User: The target is a DUF6527 family protein from an unclassified Paenibacillus.

Target sequence: MILHPIEWSAGEKAWRFFCPGCKQFHPIVEGQWQFNGDMERPTFSPSLLVGAGTNEVCHSFIVDGKIQYLSDCFHELAGSTVDMPHSERKGMK

Starting nanobody: DVQLQASGGGSVQAGGSLRLSCVASQNIYFFDSMGWYRQVPGSQRERVALIYVTGTKYAGSVEGRFTISRDNAKNSIYLQMNNLKPEDSAVYYCRAQGFPEYWGQGTQVTVSS

Computed backbone of the complex, before any changes:
């Protein structure tokens, strides 16, 4: 699965996806991002940003099932576009 | 919505110890990684320690002195800080990585020589 549904606060939808740049799963919660509803080719708007104000920024767009990393990312995938990986949910019950 | 509340800061002399706590208002097992960052005025927040499902990672300057731990049943992470040095003085923030990104309000650590 590209997006893994998770239980979140009542009335809120959330998913986990694997970020190859950060090498970990991230939760993403509906509401602050507009989701196109496509579980196979997701688009989320606006851009995704973590680590602002640190030396470990990960900044990207998720468009049509791809992660487009901006050049300000701290990791080796900065400036590249990759397919969102299919992954198992590990370590979760 | 998630709230992170950090506590346990204070003033100690060099060589002392402190234990920071960060309590979340929701189950933290949704986050693969949580961590502690610190900031001195005029600088960016820097990573001190991360805890993942699969392990931990430390800044080189704190390795061997600081230990991060995680208790999902209490929705908490901790930072045990031993052998504190004046250069460890900063505001310490806990963080949960995700979208949105969650930060605690910070707790001041002051180490006097």
């Amino acid at each position: 699965m590209i997006l893994h549904p998770i239980e979140w606060s009542a009335g809120e939808k959330a998913w986990r996806f694997f970020c190859p740049g950060c090498k970990q799963f991230h939760p993403i919660v509906e509401g602050q991002w507009q989701f196109n509803g496509d579980m196979e080719r997701p688009t989320f708007s606006p851009s995704l940003l973590v680590g602002a104000g640190t030396n470990e920024v990960c900044h990207s767009f998720i468009v049509d099932g791809k992660i487009q990393y901006l050049s300000d990312c701290f990791h080796e995938l900065a400036g590249s576009t990759v397919d969102m990986p299919h992954s198992e949910r590990k370590g979760m019950k | 919505d998630v709230q992170l509340q950090a506590s346990g800061g204070g003033s100690v002399q060099a060589g002392g110890s402190l234990r920071l706590s960060c309590v979340a208002s929701q189950n933290i097992y949704f986050f693969d990684s949580m961590g502690w960052y610190r900031q001195v005025p005029g600088s960016q927040r820097e990573r001190v320690a991360l805890i993942y499902v699969t392990g931990t990672k430390y800044a080189g300057s704190v390795e061997g002195r600081f230990t991060i731990s995680r208790d999902n049943a209490k929705n908490s992470i901790y930072l045990q800080m031993n052998n504190l040095k004046p250069e460890d003085s900063a505001v310490y923030y806990c963080r949960a990585q995700g979208f949105p990104e969650y930060w605690g309000q910070g707790t001041q650590v002051t180490v006097s020589s």

Reply: All structures and effects here are computed predictions, untested by experiment.

User: Binder V53 in CDR2 has no steady contact. In CDR3, G98 grazes target P27 and V50, while F99 nestles among target F17, I28, W33 and L48. What happens to binding with V53F, G98L and F99I?

Reply: Predicted binding gets much weaker, so the starting design remains the parent. No reliable pose emerges, and this mutant alone cannot single out a culprit.

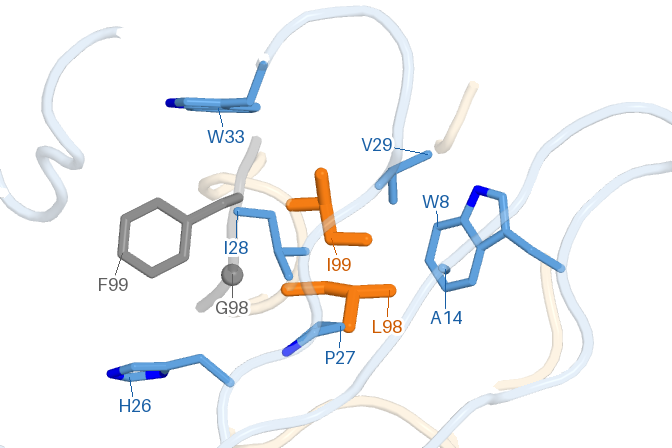
F99I and G98L overlaid on the parent's pose near target W8, P27 and W33, with old side chains gray, new ones orange and target residues blue. In every panel, a dashed line is a polar contact in that particular model; the text follows the consensus of the predictions, so the two can differ.

User: Binder Q97 in CDR3 brushes target Q24, H26 and P27. Is Q97L a good or bad idea?

Reply: Neither, really. Modelled binding holds steady. Leucine rests against target H26 and V50 without evident benefit, so the parent stays.

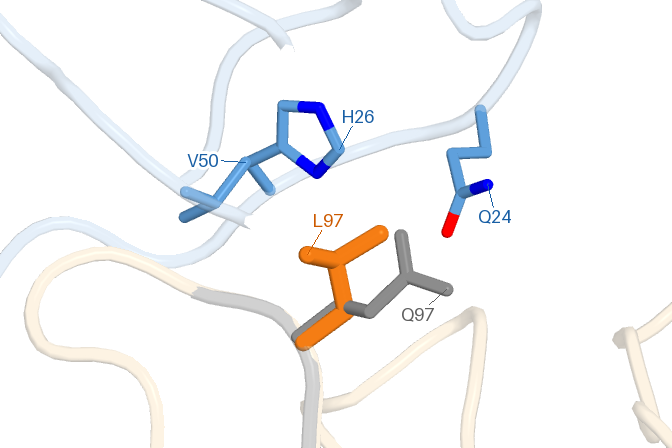
Q97L with target Q24, H26 and V50.

User: Can you help me understand how G98L alone, replacing the glycine beside target P27 and V50, affects recognition?

Reply: Predicted recognition suffers badly, with no dependable pose, and glycine stays. This arrangement may lack room for leucine or need glycine's flexible backbone.

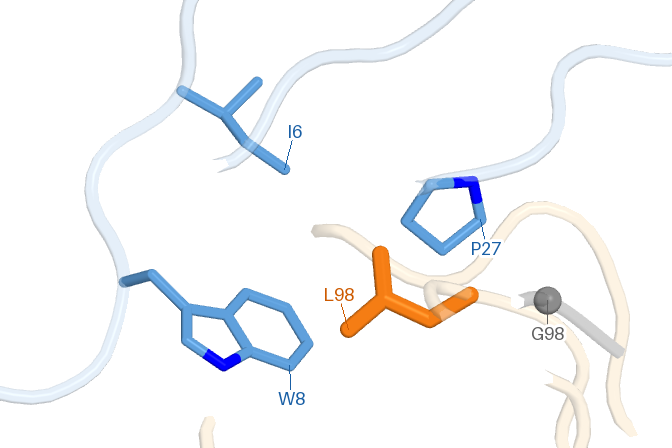
G98L overlaid on the parent's pose, with target I6, W8 and P27.

User: Any binding penalty from V53F alone, given that the valine has no steady partner?

Reply: None predicted, and no bonus either, so valine stays. The ring reaches target M92 and binder Q97 hydrogen-bonds to target H26, but binder D32 loses its salt bridge to target R16. These changes may cancel.

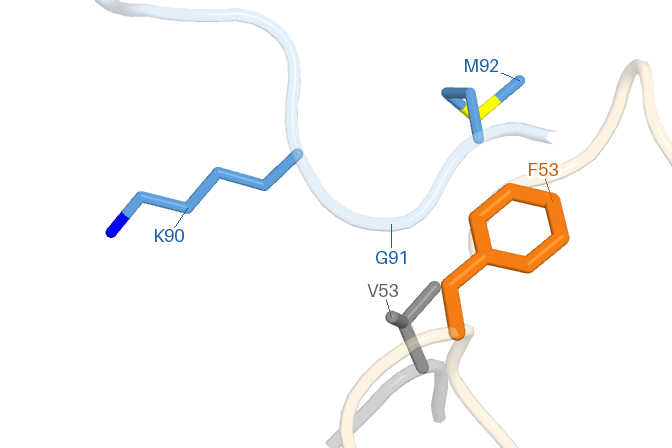
V53F with target K90, G91 and M92.

User: Besides bridging to target R16, binder D32 in CDR1 touches target F25 and hydrogen-bonds to its backbone. What happens if we go with D32S?

Reply: Computed binding gets much weaker, and no convincing pose remains. Serine is shorter and uncharged, so it probably cannot sustain that combination of contacts. Aspartate stays.

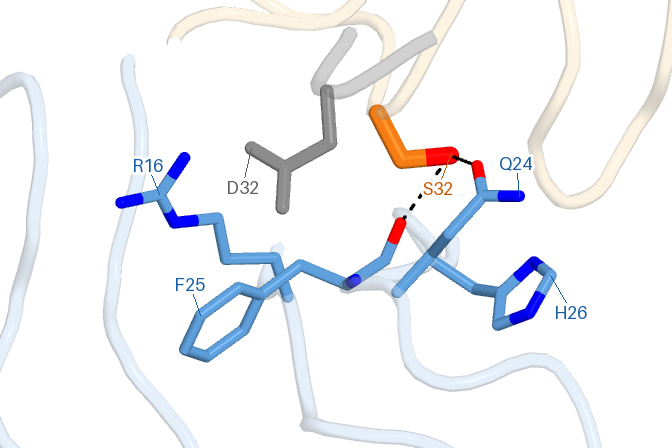
D32S with target R16, Q24 and F25.

User: Binder Y52 in CDR2 grazes target Q24, V53 lacks a partner, and F99 occupies the hydrophobic patch around target W33. Y52Q, V53F and F99I: good idea or bad?

Reply: Neither; expected affinity holds steady, and the parent stays. Binder Q52 hydrogen-bonds to target Q24, F53 skims target K90, and I99 retains part of the patch and the backbone bonds to target P27 and V29. The bridge to target R16 disappears, so gains may offset losses.

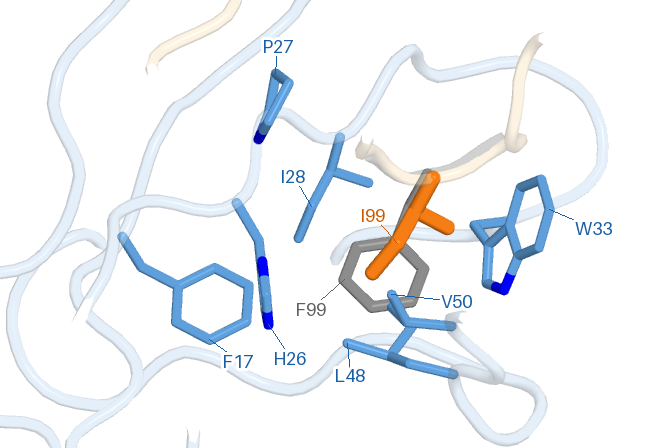
F99I with target I28, W33, L48 and V50.

User: Binder P100 in CDR3 lies against target V29, Q32 and W33. How is recognition affected by P100R plus Y52Q and F99I, at the positions touching target Q24 and the hydrophobic patch?

Reply: Predicted recognition improves, making this the new parent. The pose shifts: binder R100 forms a salt bridge with target E12, I99 moves to target E12, A14 and V29, and Q52 hydrogen-bonds to target Q24. CDR1 gains bonds to target R89 and M92 while giving up contacts around target E7. The new charge pair may encourage the shift, though no replacement is isolated here.

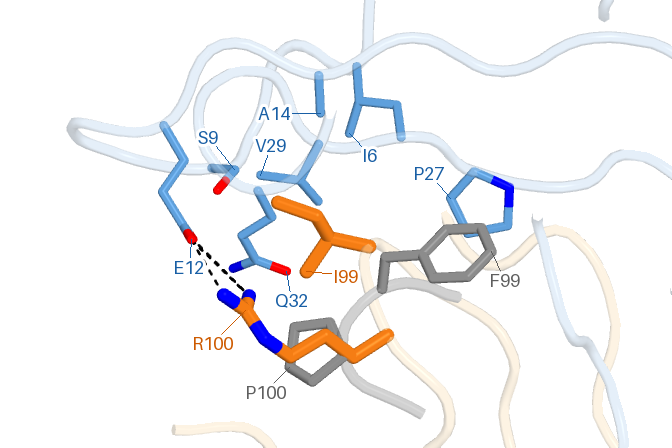
F99I and P100R near target E12, A14 and V29, with the old binder overlaid on the new pose.

User: Binder Q97 now leans on target P27. Any penalty from Q97L here?

Reply: None; it's a predicted bonus, and it joins the parent. Leucine keeps that contact, and binder E101 gains one with target V50. A nonpolar side chain plausibly suits the proline ring better.

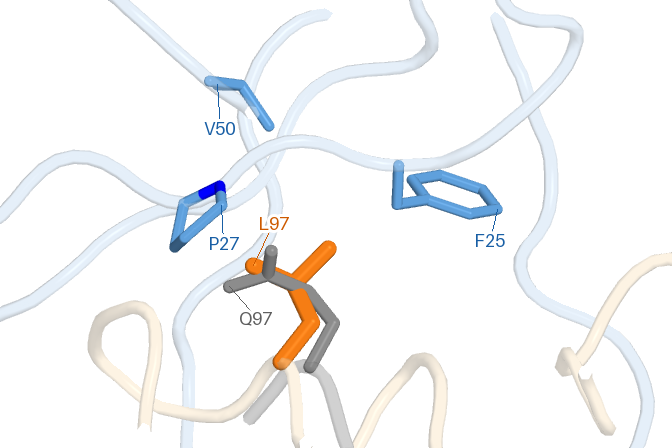
Q97L with target F25, P27 and V50.

User: Binder D32 now bridges to target R16 and R89, touches F25 and bonds through its backbone to Q24. What happens with D32T?

Reply: Modelled binding weakens sharply, without a trustworthy pose. Neutral threonine cannot form salt bridges with the arginines, which probably matters. The parent stands.

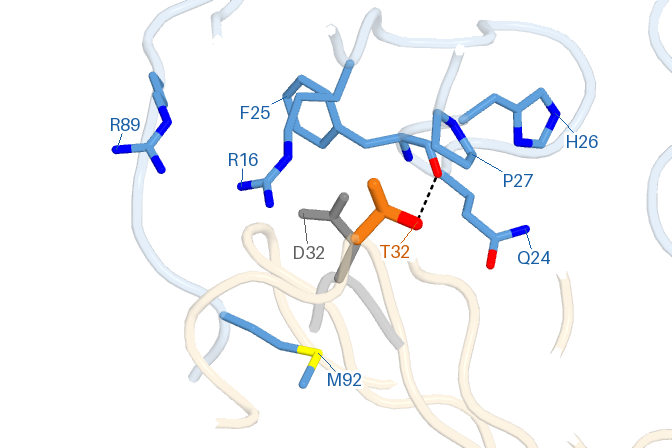
D32T with target R16, F25 and R89.

User: Binder F31 in CDR1 bonds through its backbone to target R89, D32 pairs with both arginines, and L97 touches target P27. Are F31Y, D32S and L97I a good idea?

Reply: Bad idea; predicted binding drops steeply, no credible pose appears, and none is kept. Losing aspartate is a likely cause, but the other replacements may contribute.

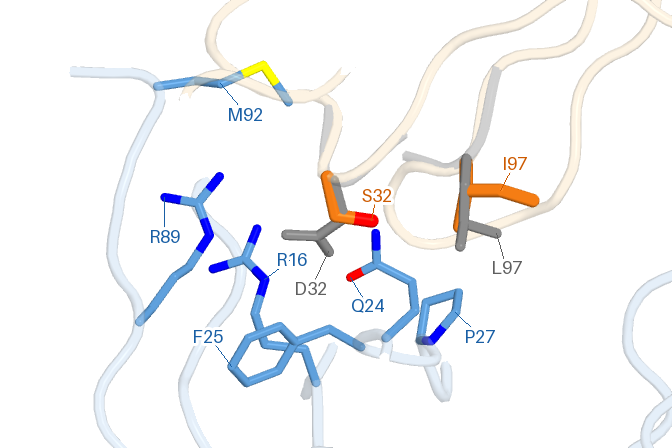
D32S and L97I overlaid on the parent's pose, with target R16, P27 and R89.

User: Binder G98 now only brushes target I6 and P27. I wonder how G98L affects recognition in this parent.

Reply: Computed recognition improves greatly, and the replacement is kept. Leucine settles against target I6 and W8, probably burying hydrophobic surface. The shifted pose seems to accommodate a side chain that the original could not.

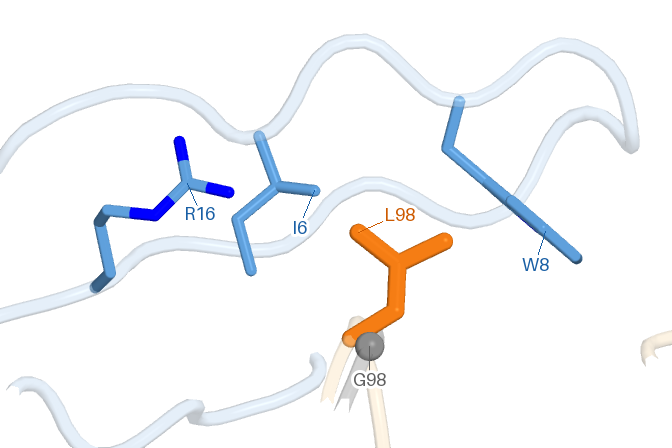
G98L with target I6, W8 and R16.

User: Any penalty from D32H, replacing the partner of target R16 and R89?

Reply: Yes, a large predicted penalty, so aspartate stays. Histidine touches target I6, R16, F25 and P27 but forms neither salt bridge. Extra packing apparently cannot substitute for negative charge.

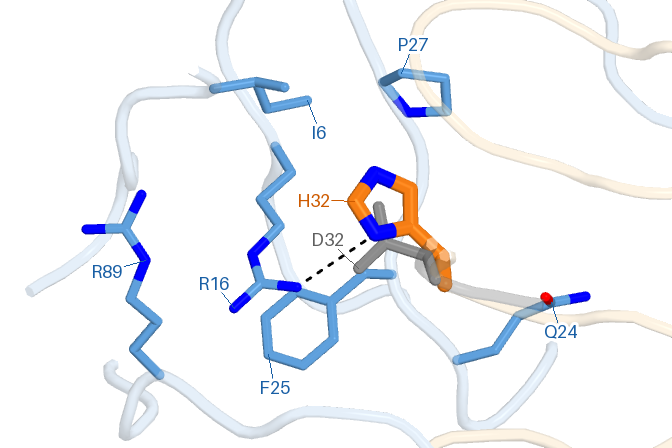
D32H with target I6, R16, F25 and R89.

User: Binder R100 pairs with target E12. What happens if we go with R100N?

Reply: Binding is expected to weaken, so arginine stays. Asparagine finds no steady partner, and binder I99 loses target E12 and A14. The salt bridge may hold this part of CDR3 in place.

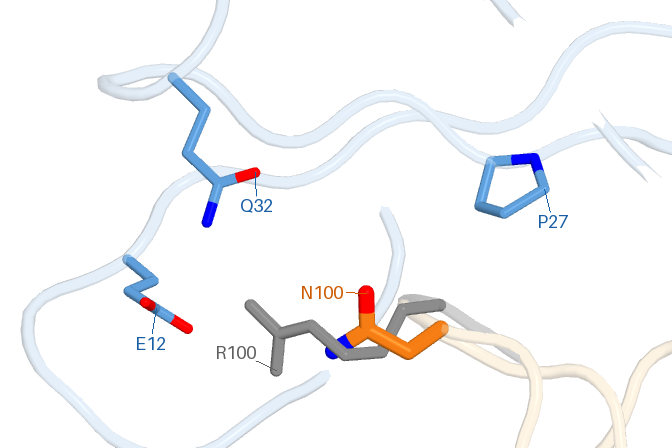
R100N with target E12, P27 and Q32.

User: Binder Y29 in CDR1 lies against target G91 and M92, V53 touches those and target F25, and D32 holds the arginines. Y29L, D32S and V53R: good or bad?

Reply: Bad; modelled binding plunges, and the parent stays. Binder L29 touches target K93 instead, S32 makes only a hydrogen bond to target R16, and R53 approaches target R89. Removing an acid while adding a base probably suits this positive surface poorly, although the effects cannot be separated.

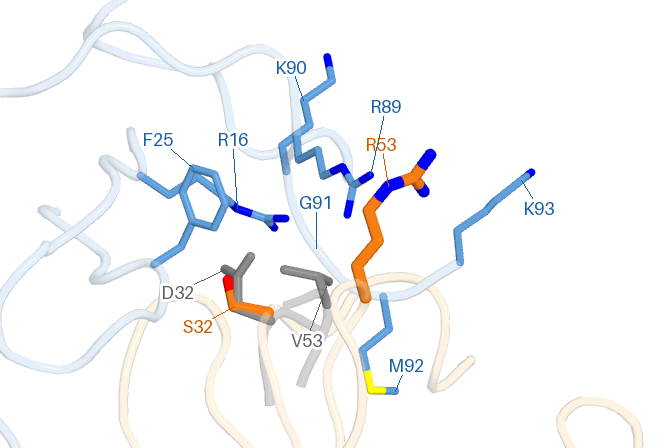
V53R and D32S with target R16, R89 and K93.

User: Binder I99 contacts target I6, W8, E12 and A14, while Y29 holds target M92 and D32 the arginines. Could you explain how Y29S, D32G and I99F affect recognition?

Reply: Predicted recognition suffers severely, so none carries forward. In a different pose, binder F99 meets target W8, P27, V29 and W33, S29 has no steady contact, and G32 keeps only its backbone bond to target Q24. The ring's contacts seemingly cannot make up for the CDR1 losses.

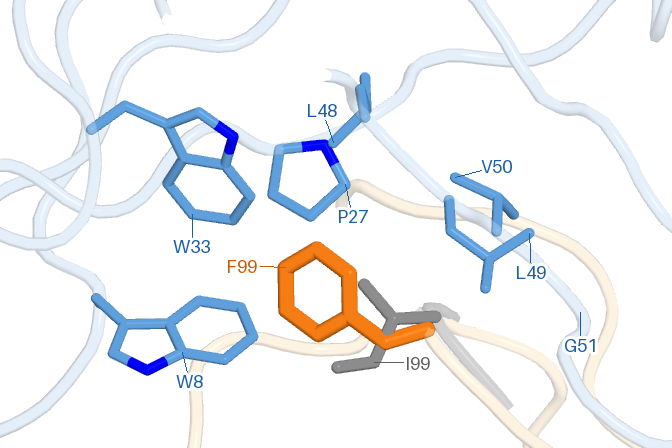
I99F near target W8, P27 and W33, with the old binder overlaid on the new pose.

User: Binder L98 rests on target I6 and W8. Any penalty from L98A?

Reply: Yes, a computed penalty, so leucine stays. Alanine reaches only target W8, and binder I99 also loses target I6, suggesting that this patch needs more bulk.

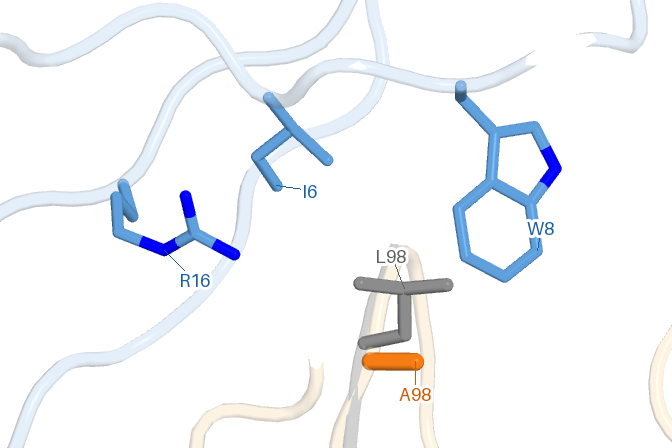
L98A with target I6, W8 and R16.

User: Binder S33 in CDR1 lightly touches target Q24 and M92. What happens with S33E?

Reply: Predicted binding gets much weaker, and serine stays. Glutamate grazes the same residues, so its own contacts don't explain the drop. Elsewhere, binder I51 loses target M92, and binder K57 loses its salt bridge to target E56.

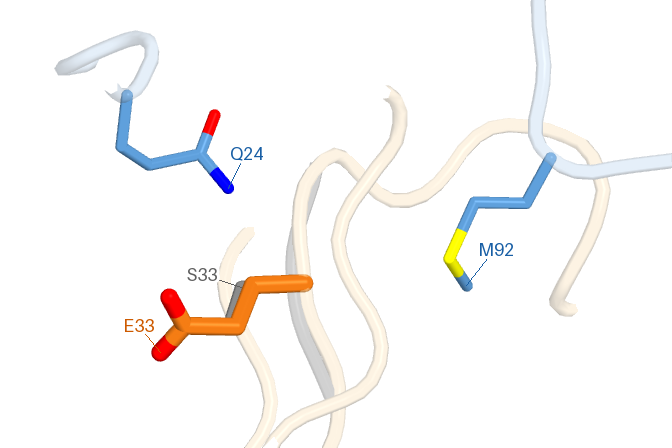
S33E with target Q24 and M92.

User: And R100I, replacing the partner of target E12: good idea or bad?

Reply: Bad idea; expected affinity falls sharply, and the parent stands. Isoleucine merely skims target P27, while binder V2 and L98 lose target W8. As with asparagine, the salt bridge is gone, and the wider disruption may explain the larger cost.

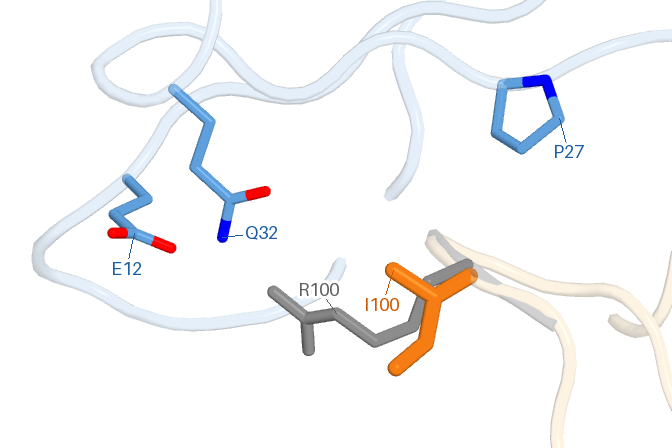
R100I with target E12, P27 and Q32.

User: Which design comes out best, and what does this target want?

Reply: The best carries Y52Q, Q97L, G98L, F99I and P100R. It is predicted to bind far better than the start, with a confidently modelled interface.

Its sequence: DVQLQASGGGSVQAGGSLRLSCVASQNIYFFDSMGWYRQVPGSQRERVALIQVTGTKYAGSVEGRFTISRDNAKNSIYLQMNNLKPEDSAVYYCRALLIREYWGQGTQVTVSS

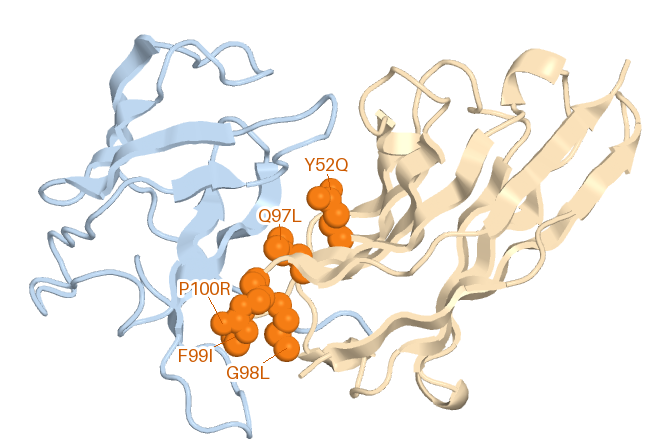
The whole final complex, with the target pale blue, the binder pale orange and the replaced side chains as orange spheres.

The predictions favor two charged anchors: binder D32 against target R16 and R89, and binder R100 against target E12. In this pose they also favor aliphatic CDR3 side chains, with L97 on target P27, and L98 and I99 on target I6 and W8.

Binder Y29 and V53 cover target G91 and M92, and binder Q52 meets target Q24, although their separate contributions are unresolved. The binder's framework adds support through Y37, Q44 to R47, and W103, along target G53 to E56.

The predictions disfavor removing either charged anchor, shrinking binder L98 or placing glutamate at binder position 33. Positive charge near target R89 is also suspect. These preferences depend on context: Q97L and G98L help only after the pose shifts, so a rejected replacement can deserve another look in a new parent.